# Antibody Fv substitutions against a staphylococcal cyclophilin-like domain

A lone arginine sat in a loop of the tyrosine-rich site on the target, a cyclophilin-like domain-containing protein from Staphylococcus. All structures and binding effects below were computed and would need experimental confirmation.

Target sequence: MTHISLTIQDKTYDATLYDNPTTHQLSTLLPLTITMNELHGNEKYHTLDTTLPTNAEAVRTIKTGDFMLYGDNTLVLFYQDFSTPYTYTKLGKLNDTTDLENLLGHGNVTITISKAE

Starting antibody Fv: VH: EVQLQESGPSLVKPSQTLSLTCSVTGDSGIKLDLSWIRKFPGNKLEYMGYIDPFGQTDYHPSLKSRISITRDTSKNQYYLQLNSVTTEDTATYYCASLYEYVWGAGTTVTVSS VL: DIVLTQSPATLSVTPGDSVSLSCRASQSVDFMLHWYQQKSHESPRLLIKYATESISGIPSRFSGSGSGTDFTLSINSVETEDFGMYFCQQLDDEPFTFGGGTKLEIK

Modelled complex:
Amino acid sequence: MTHISLTIQDKTYDATLYDNPTTHQLSTLLPLTITMNELHGNEKYHTLDTTLPTNAEAVRTIKTGDFMLYGDNTLVLFYQDFSTPYTYTKLGKLNDTTDLENLLGHGNVTITISKAE
Amino acid sequence: EVQLQESGPSLVKPSQTLSLTCSVTGDSGIKLDLSWIRKFPGNKLEYMGYIDPFGQTDYHPSLKSRISITRDTSKNQYYLQLNSVTTEDTATYYCASLYEYVWGAGTTVTVSS
Amino acid sequence: DIVLTQSPATLSVTPGDSVSLSCRASQSVDFMLHWYQQKSHESPRLLIKYATESISGIPSRFSGSGSGTDFTLSINSVETEDFGMYFCQQLDDEPFTFGGGTKLEIK
Repeated sequence: MTHISLTIQDKTYDATLYDNPTTHQLSTLLPLTITMNELHGNEKYHTLDTTLPTNAEAVRTIKTGDFMLYGDNTLVLFYQDFSTPYTYTKLGKLNDTTDLENLLGHGNVTITISKAE
Repeated sequence: EVQLQESGPSLVKPSQTLSLTCSVTGDSGIKLDLSWIRKFPGNKLEYMGYIDPFGQTDYHPSLKSRISITRDTSKNQYYLQLNSVTTEDTATYYCASLYEYVWGAGTTVTVSS
Repeated sequence: DIVLTQSPATLSVTPGDSVSLSCRASQSVDFMLHWYQQKSHESPRLLIKYATESISGIPSRFSGSGSGTDFTLSINSVETEDFGMYFCQQLDDEPFTFGGGTKLEIK
């Protein structure tokens, strides 16, 4: 497993990437500074201009801080706990989600994703 | 609060294309997960398919060859086309959002010569 | 396609009775099941989401239980406004199919 950092405004969250083909290719794109858009009041998303390998599965339950790929090109960061019928490729999770929803807000947000080391 | 309303013809002749519109009001519904569902005489519901917030579609396999679900985000409208209808397509048609837990009022379409 | 079998097809009761409506899936859908009520000339109304979760504005006499393949909608002390059709829908595997429905009617 690989550690990465998600920086939102001036706060950095430690995150753990799972070990799979998708996260290996995502790591080659880091660092990324992206604008993430609001969806459904529970998640932020960003559509990449490239594709990643997929292994989509029914996740059923989402936890705050989950980080996933929707389709083959859309990064999703969840900031609410909820159930979903959608399928995702798992990428990782934030290790500590303190104040995440307040910091993300309910609009667009700029996030920098970088390797922790 | 998101609100949905279906519109379209109440009568369509066999072999023609059924075209329906779902209009979205209330909240900014530009990127809804929007499904079409129909209720046959006899109270059977059929999930027809959906268009997701990113514009990708999924259709019931039995309808895949003749259904199209599209949207116009500038008008907050979603569309259903069902080609080559028969009397078996007579139903009340609903648009619904699974994520917002909201359904339109439904529109009844009769397929008859 | 996942088949949902609802039973009984018709349930005749007196107001004040407590009833249970069954929905059985042809394969596990985990907790991914919704319950709807549909009265004549109305659109479906979501009663219970994800097998057991309550919906704001729905009377507390409605509750859901079960997981996997066997699901139950319970109505404690049926009221006259509760008569109509009840449907289950699975959301575990596309297409997100519905059950055939149970008609709840006055005895």

Numbering is sequential along each chain. H: and L: mark the antibody's heavy and light chains, and unprefixed residues belong to the target. Each candidate was built from, and compared with, the best design so far, called the working design.

## 1. H:F54Y + L:F31N

Predicted engagement of the target by this variant waned sharply. H:Phe54 in CDR-H2 had nestled among Leu39, Tyr45, Tyr70 and Thr74, while L:Phe31 in CDR-L1 had lain against Arg60 and Ser83. Added polarity may have suited either spot poorly, but no reliable binding geometry emerged to show this.

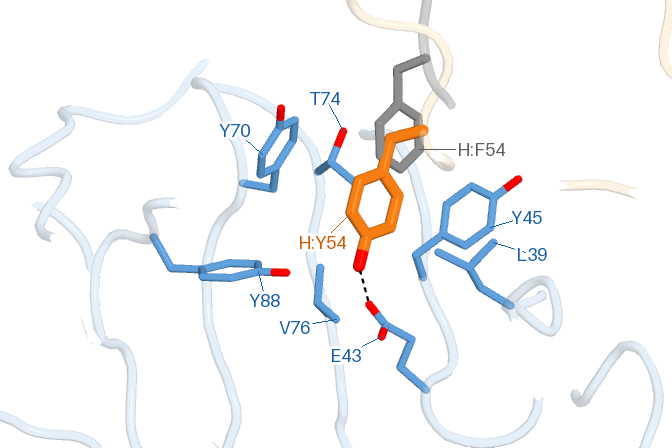
H:F54Y near Leu39, Tyr45, Tyr70 and Thr74, with the old side chain gray, the new one orange and target residues blue. Dashes in these pictures mark polar contacts in a single prediction; the description keeps to bonds found in a majority of the models.

## 2. L:D30R + L:F31L + L:Y50V

These substitutions were expected to weaken the complex greatly, and the candidate could not be placed with confidence. L:Asp30 had formed a salt bridge with Arg60, which an arginine might instead repel. The other substitutions removed the rings beside Ser83, including L:Tyr50 in CDR-L2, which had hydrogen-bonded to its backbone.

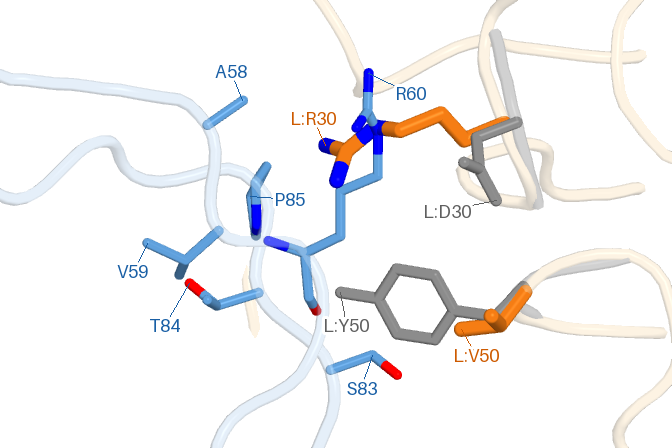
L:D30R and L:Y50V near Arg60 and Ser83, overlaid on the earlier design's pose.

## 3. H:P53Y + L:D30Y

This pair appeared beneficial to predicted binding. H:Tyr53 kept the proline's contact with Leu39 and also reached Tyr45, packing against it and forming a hydrogen bond. L:Tyr30 stayed against Arg60 without the salt bridge. In CDR-H3, H:Leu98 gained contact with Pro85 and Tyr86, while H:Tyr99 lost a hydrogen bond to Thr84. The added packing plausibly outweighed the polar losses, and the candidate became the working design.

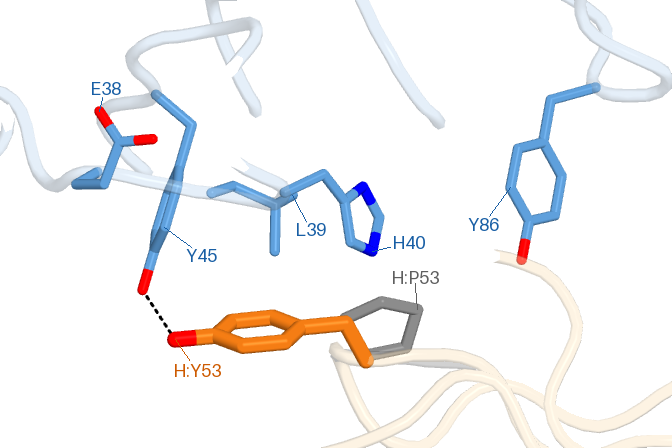
H:P53Y beside Leu39 and Tyr45.

## 4. H:F54P + L:Y30F + L:F31V

The variant's predicted affinity decreased steeply, and its placement was uncertain. Proline could hardly span the surface from Leu39 to Thr74 that H:Phe54 had covered. Beside Arg60, L:Tyr30 lost its hydroxyl and L:Phe31 its ring, so several causes were possible.

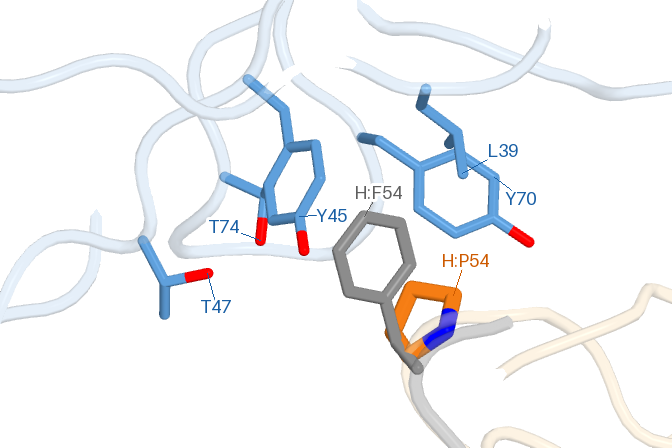
H:F54P among Leu39, Tyr45, Tyr70 and Thr74.

## 5. H:D58N + H:Y99N + L:F96W

Upon these substitutions, the modelled complex formed more readily. L:Trp96 in CDR-L3 offered a broader ring to Pro85, and prolines often stack well on aromatics. H:Asn99 retained the tyrosine's contact with His40 but not with Tyr86, and H:Leu98 lost Pro85. Neither residue at H:58 steadily touched the target. The contacts did not clearly explain the gain, but all three substitutions were carried forward.

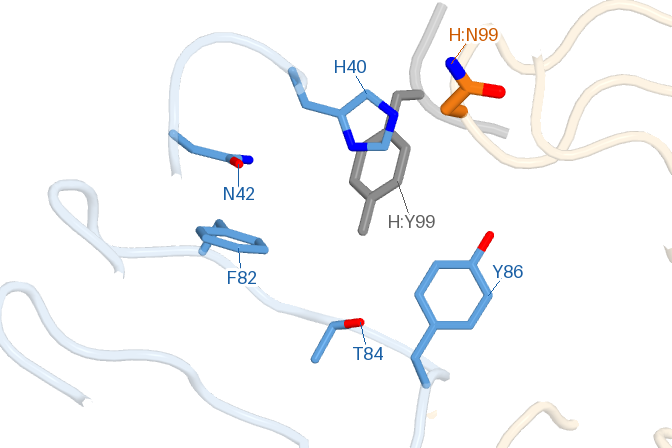
H:Y99N near His40 and Tyr86.

## 6. H:D33P + L:W96Y

Computed engagement of the target waned. H:Asp33 in CDR-H1 had packed against and hydrogen-bonded to Tyr86, whereas proline only grazed it and His40. H:Tyr50, another Tyr86 partner, also lost contact. New hydrogen bonds from L:Tyr96 to the Pro85 backbone and from H:Asn99 to Tyr86 apparently did not compensate.

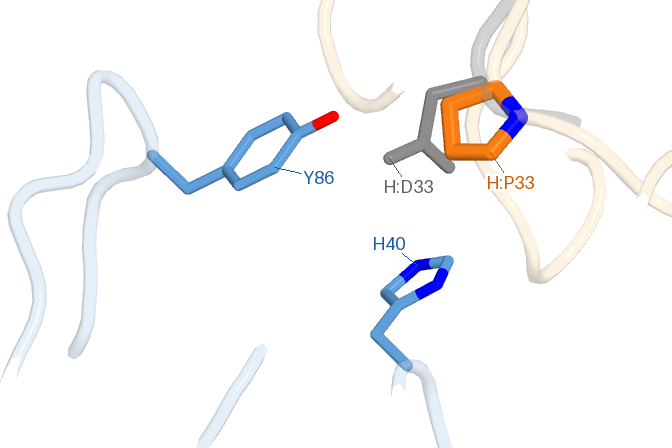
H:D33P beside His40 and Tyr86.

## 7. L:Y50T + L:L91P

This pair was expected to weaken the complex considerably. Threonine lacked the reach of L:Tyr50, losing the backbone hydrogen bond and scarcely meeting Ser83. L:Pro91 gave up most of the leucine's contact with Pro85, and L:Phe31 lost Ser83. The light chain's hold on this loop seemed to have loosened.

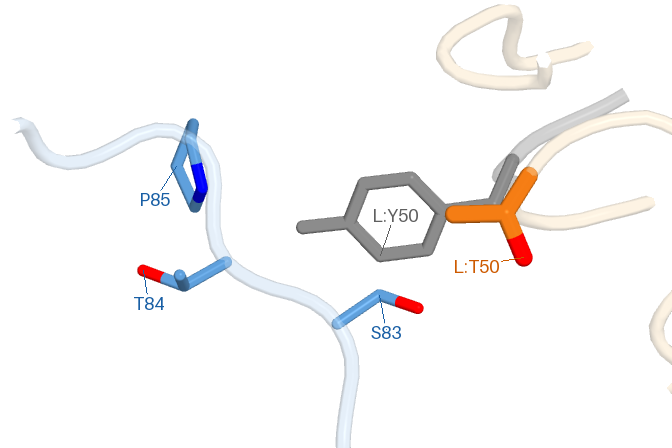
L:Y50T beside Ser83, Thr84 and Pro85.

## 8. H:L98Q + L:Y50K

These substitutions appeared highly detrimental to predicted binding. L:Lys50 still lay against Ser83 but lacked the tyrosine's backbone hydrogen bond. H:Gln98 only brushed Pro85 and Tyr86, whereas leucine had packed against the latter. Touching Ser83 with a flexible chain may have been insufficient.

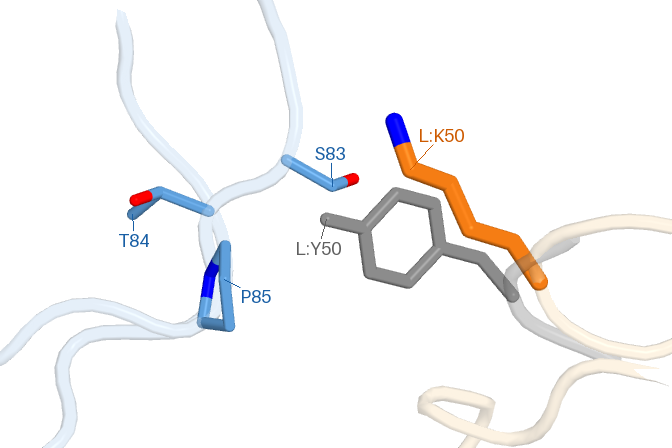
L:Y50K beside Ser83, Thr84 and Pro85.

## 9. H:Y50D + H:D52G + L:D92N

Predicted affinity decreased markedly. H:Asp50 lost the tyrosine's contact with Tyr86, and H:Gly52 lost the aspartate's packing and hydrogen bond with Tyr70. At Arg60, L:Asn92 reduced a salt bridge to a neutral hydrogen bond. H:Gln56 took up both interactions with Tyr70, but H:Leu98 lost Tyr86, so the losses spanned several parts of the site.

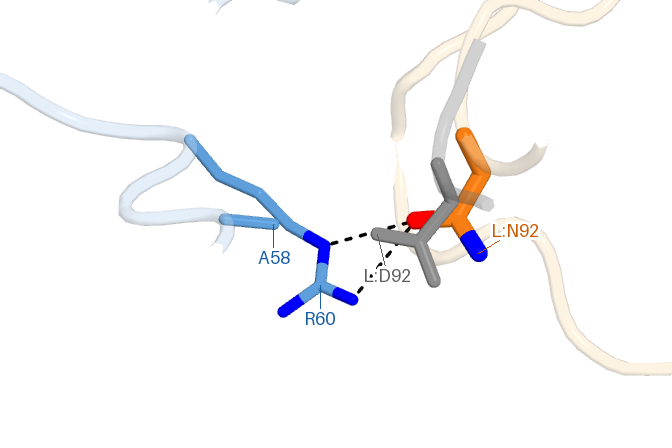
L:D92N near Ala58 and Arg60.

## 10. H:D52G + L:Y50K

With this pair, the modelled complex formed far less readily and had no dependable geometry. The candidate removed the hydrogen-bond partners of Tyr70 and the Ser83 backbone together, which probably weakened the hold of both chains.

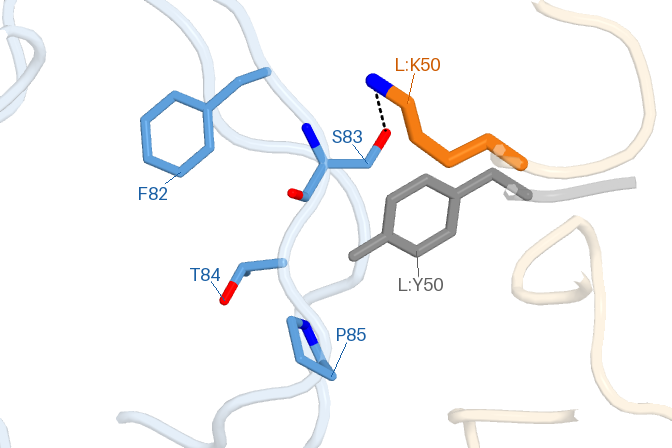
L:Y50K near Phe82, Ser83, Thr84 and Pro85.

## 11. H:L32Y + H:L98I

Predicted engagement of the target intensified. Position H:32 in CDR-H1 made no steady target contact before or after, and H:Ile98 touched Tyr86 more lightly than leucine had. These contacts did not account for the gain, although an effect on loop shape was conceivable. The candidate became the working design, in which H:Asn99 hydrogen-bonded to His40.

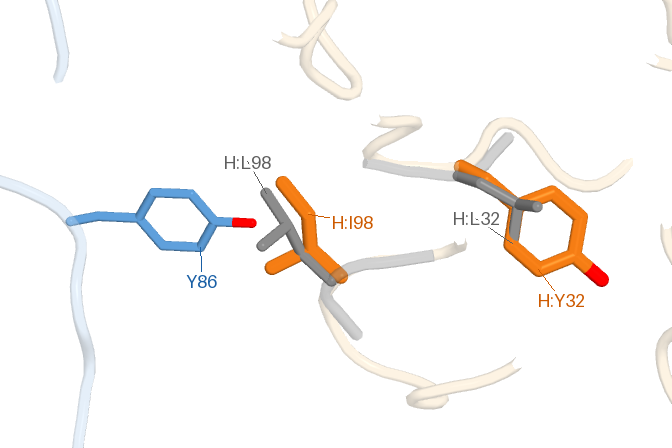
H:L98I and H:L32Y, shown with Tyr86.

## 12. H:Y50E + H:Y53R + H:N99Y

This combination was expected to weaken the complex substantially. H:Glu50 kept little of the tyrosine's contact with Tyr86. H:Arg53 retained Leu39 but exchanged Tyr45 for a salt bridge with Glu43 and a hydrogen bond to Tyr88. H:Tyr99 rested against His40 and Tyr86 without the asparagine's hydrogen bond. The new interactions apparently counted for less than those they replaced.

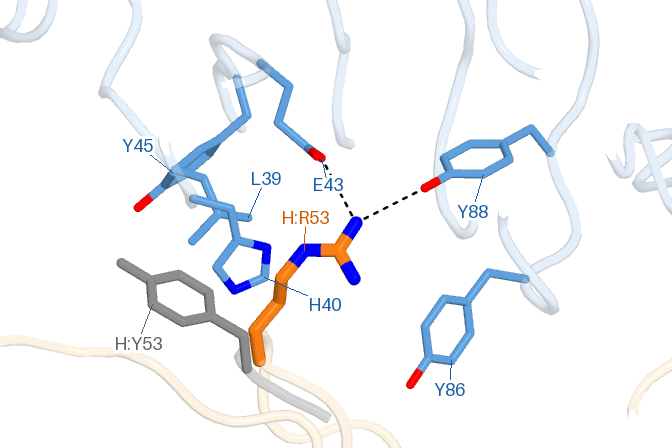
H:Y53R near Leu39, Glu43, Tyr45 and Tyr88.

## 13. H:Y50R + L:Y50G

The pair appeared strongly detrimental to computed binding. H:Arg50 preserved packing against Tyr86, but L:Gly50 had no side chain to reach Ser83, and H:Asn99 lost its hydrogen bond to His40. The result again suggested a need for L:Tyr50, though the added charge could have contributed.

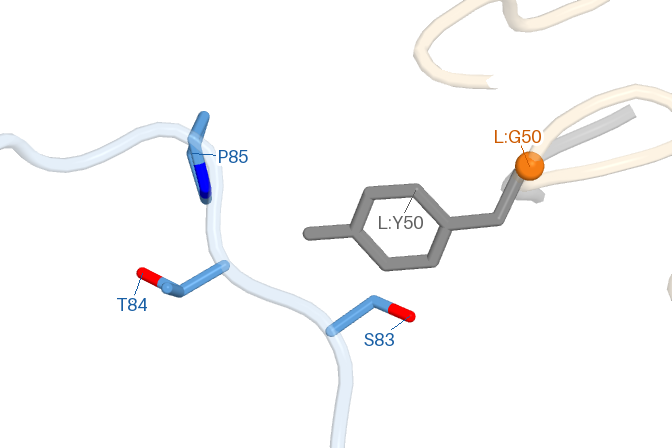
L:Y50G beside Ser83, Thr84 and Pro85.

## 14. H:D52W + H:Q56Y

The variant's predicted affinity fell sharply. H:Trp52 spread across Leu39, Tyr70 and Thr74 but lost the aspartate's hydrogen bond to Tyr70. H:Tyr56 lay against Tyr70 and Gly71, which glutamine had only skimmed. H:Lys31 gained contact with Leu39 and the Glu38 backbone, and H:Asp33 a hydrogen bond to His40. However, H:Tyr53 lost both Leu39 and Tyr45, suggesting that the added bulk had displaced a better arrangement.

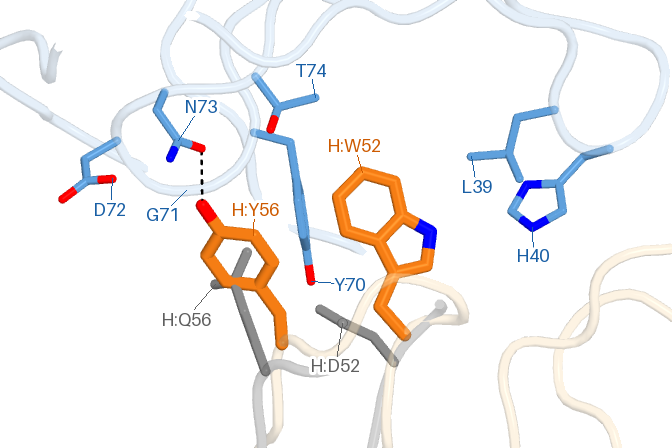
H:D52W and H:Q56Y near Leu39, Tyr70, Gly71 and Thr74.

## 15. H:Y53A + H:N99D + L:F31S

Upon these substitutions, the complex was predicted to form less readily. H:Ala53 kept Leu39 but could not reach Tyr45, and L:Ser31 lost the phenylalanine's contacts with Arg60 and Ser83. H:Asp99 touched His40 without hydrogen-bonding to it. The loss of aromatic surface was a likely contributor.

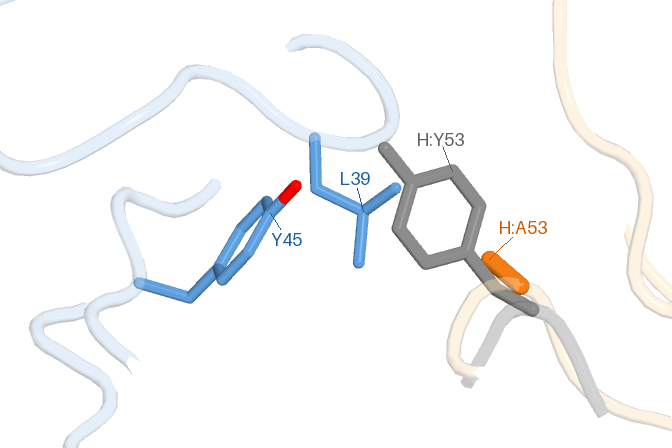
H:Y53A beside Leu39 and Tyr45.

## 16. H:Y53R + H:F54H

Modelled engagement of the target waned. H:Arg53 again traded Tyr45 for a salt bridge with Glu43. H:His54 retained Tyr45, Tyr70 and Thr74 but lost the phenylalanine's contact with Leu39. This largely nonpolar patch seemed to prefer larger, less polar rings.

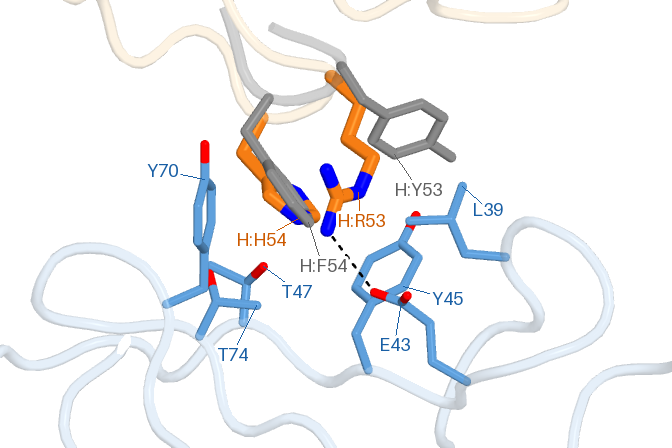
H:F54H and H:Y53R near Leu39, Glu43, Tyr45 and Tyr70.

## 17. H:Y53A + L:F31S

These substitutions were expected to weaken the complex. H:Ala53 lost Tyr45 and hardly reached Leu39, and L:Ser31 again made no steady contact, although H:Asp33 gained a hydrogen bond to His40. Removing the two rings therefore lowered predicted binding even without the H:N99D of candidate 15.

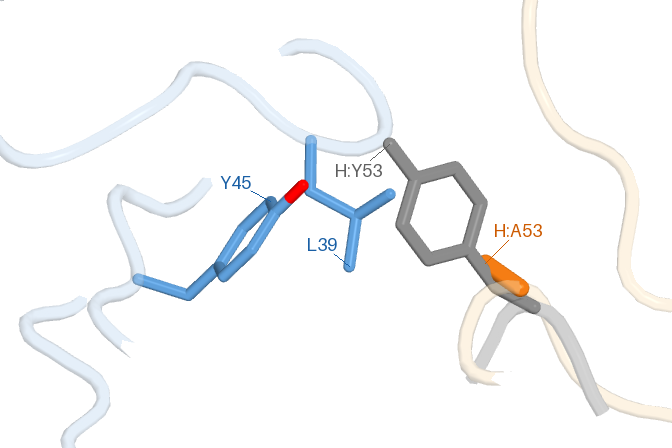
H:Y53A with Leu39 and Tyr45.

## 18. L:Y30L + L:L91S + L:W96M

This set appeared severely detrimental to predicted binding and yielded no trustworthy placement. L:Tyr30 had rested against Arg60, and L:Leu91 and L:Trp96 against Pro85. The smaller replacements presumably covered both target residues less well.

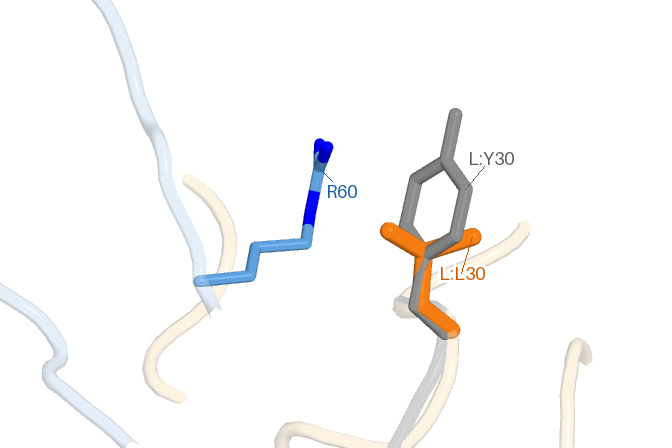
L:Y30L beside Arg60, overlaid on the earlier design's pose.

## The resulting design

Candidate 11 was the best overall, with a confidently modelled interface and far stronger predicted binding than the starting Fv. It carried H:L32Y + H:P53Y + H:D58N + H:L98I + H:Y99N + L:D30Y + L:F96W.

Final sequence: VH: EVQLQESGPSLVKPSQTLSLTCSVTGDSGIKYDLSWIRKFPGNKLEYMGYIDYFGQTNYHPSLKSRISITRDTSKNQYYLQLNSVTTEDTATYYCASINEYVWGAGTTVTVSS VL: DIVLTQSPATLSVTPGDSVSLSCRASQSVYFMLHWYQQKSHESPRLLIKYATESISGIPSRFSGSGSGTDFTLSINSVETEDFGMYFCQQLDDEPWTFGGGTKLEIK

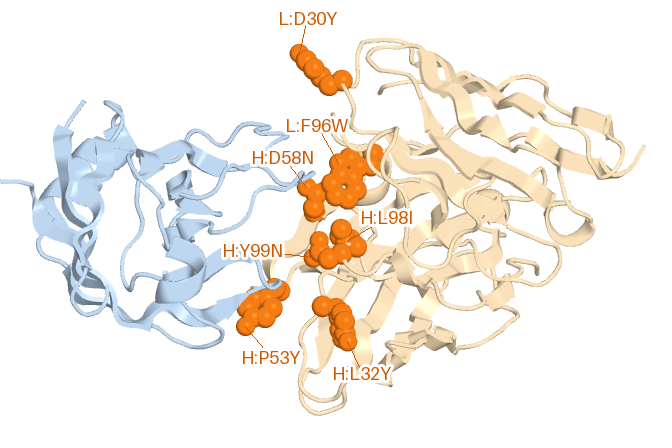
The final complex, with the target pale blue, the binder pale orange and side chains that differ from the start as orange spheres.

## What the predictions favored

No substitution was tested alone, so these preferences were inferred from combinations.

On the heavy chain, the predictions favored aromatic cover for Leu39, Tyr45, Tyr70 and Thr74, supplied by H:Phe54 and by H:Tyr53 with its hydrogen bond to Tyr45. Compact polar side chains suited the neighboring hydrogen bonds: H:Asp52 to Tyr70, H:Asn99 to His40, and H:Asp33 to Tyr86, which H:Tyr50 also flanked.

On the light chain, they favored L:Tyr50 reaching the Ser83 backbone, and hydrophobic L:Met32, L:Leu91 and L:Trp96 around Pro85. Arg60 was best met by rings at L:30 and L:31, with L:Asp92 providing a salt bridge.

The predictions disfavored combinations that replaced L:Tyr50, L:Phe31 or H:Phe54, put a charge at H:50, or put glycine or tryptophan at H:52. They also disfavored those that gave up the contact between H:Tyr53 and Tyr45, even when a salt bridge to Glu43 took its place.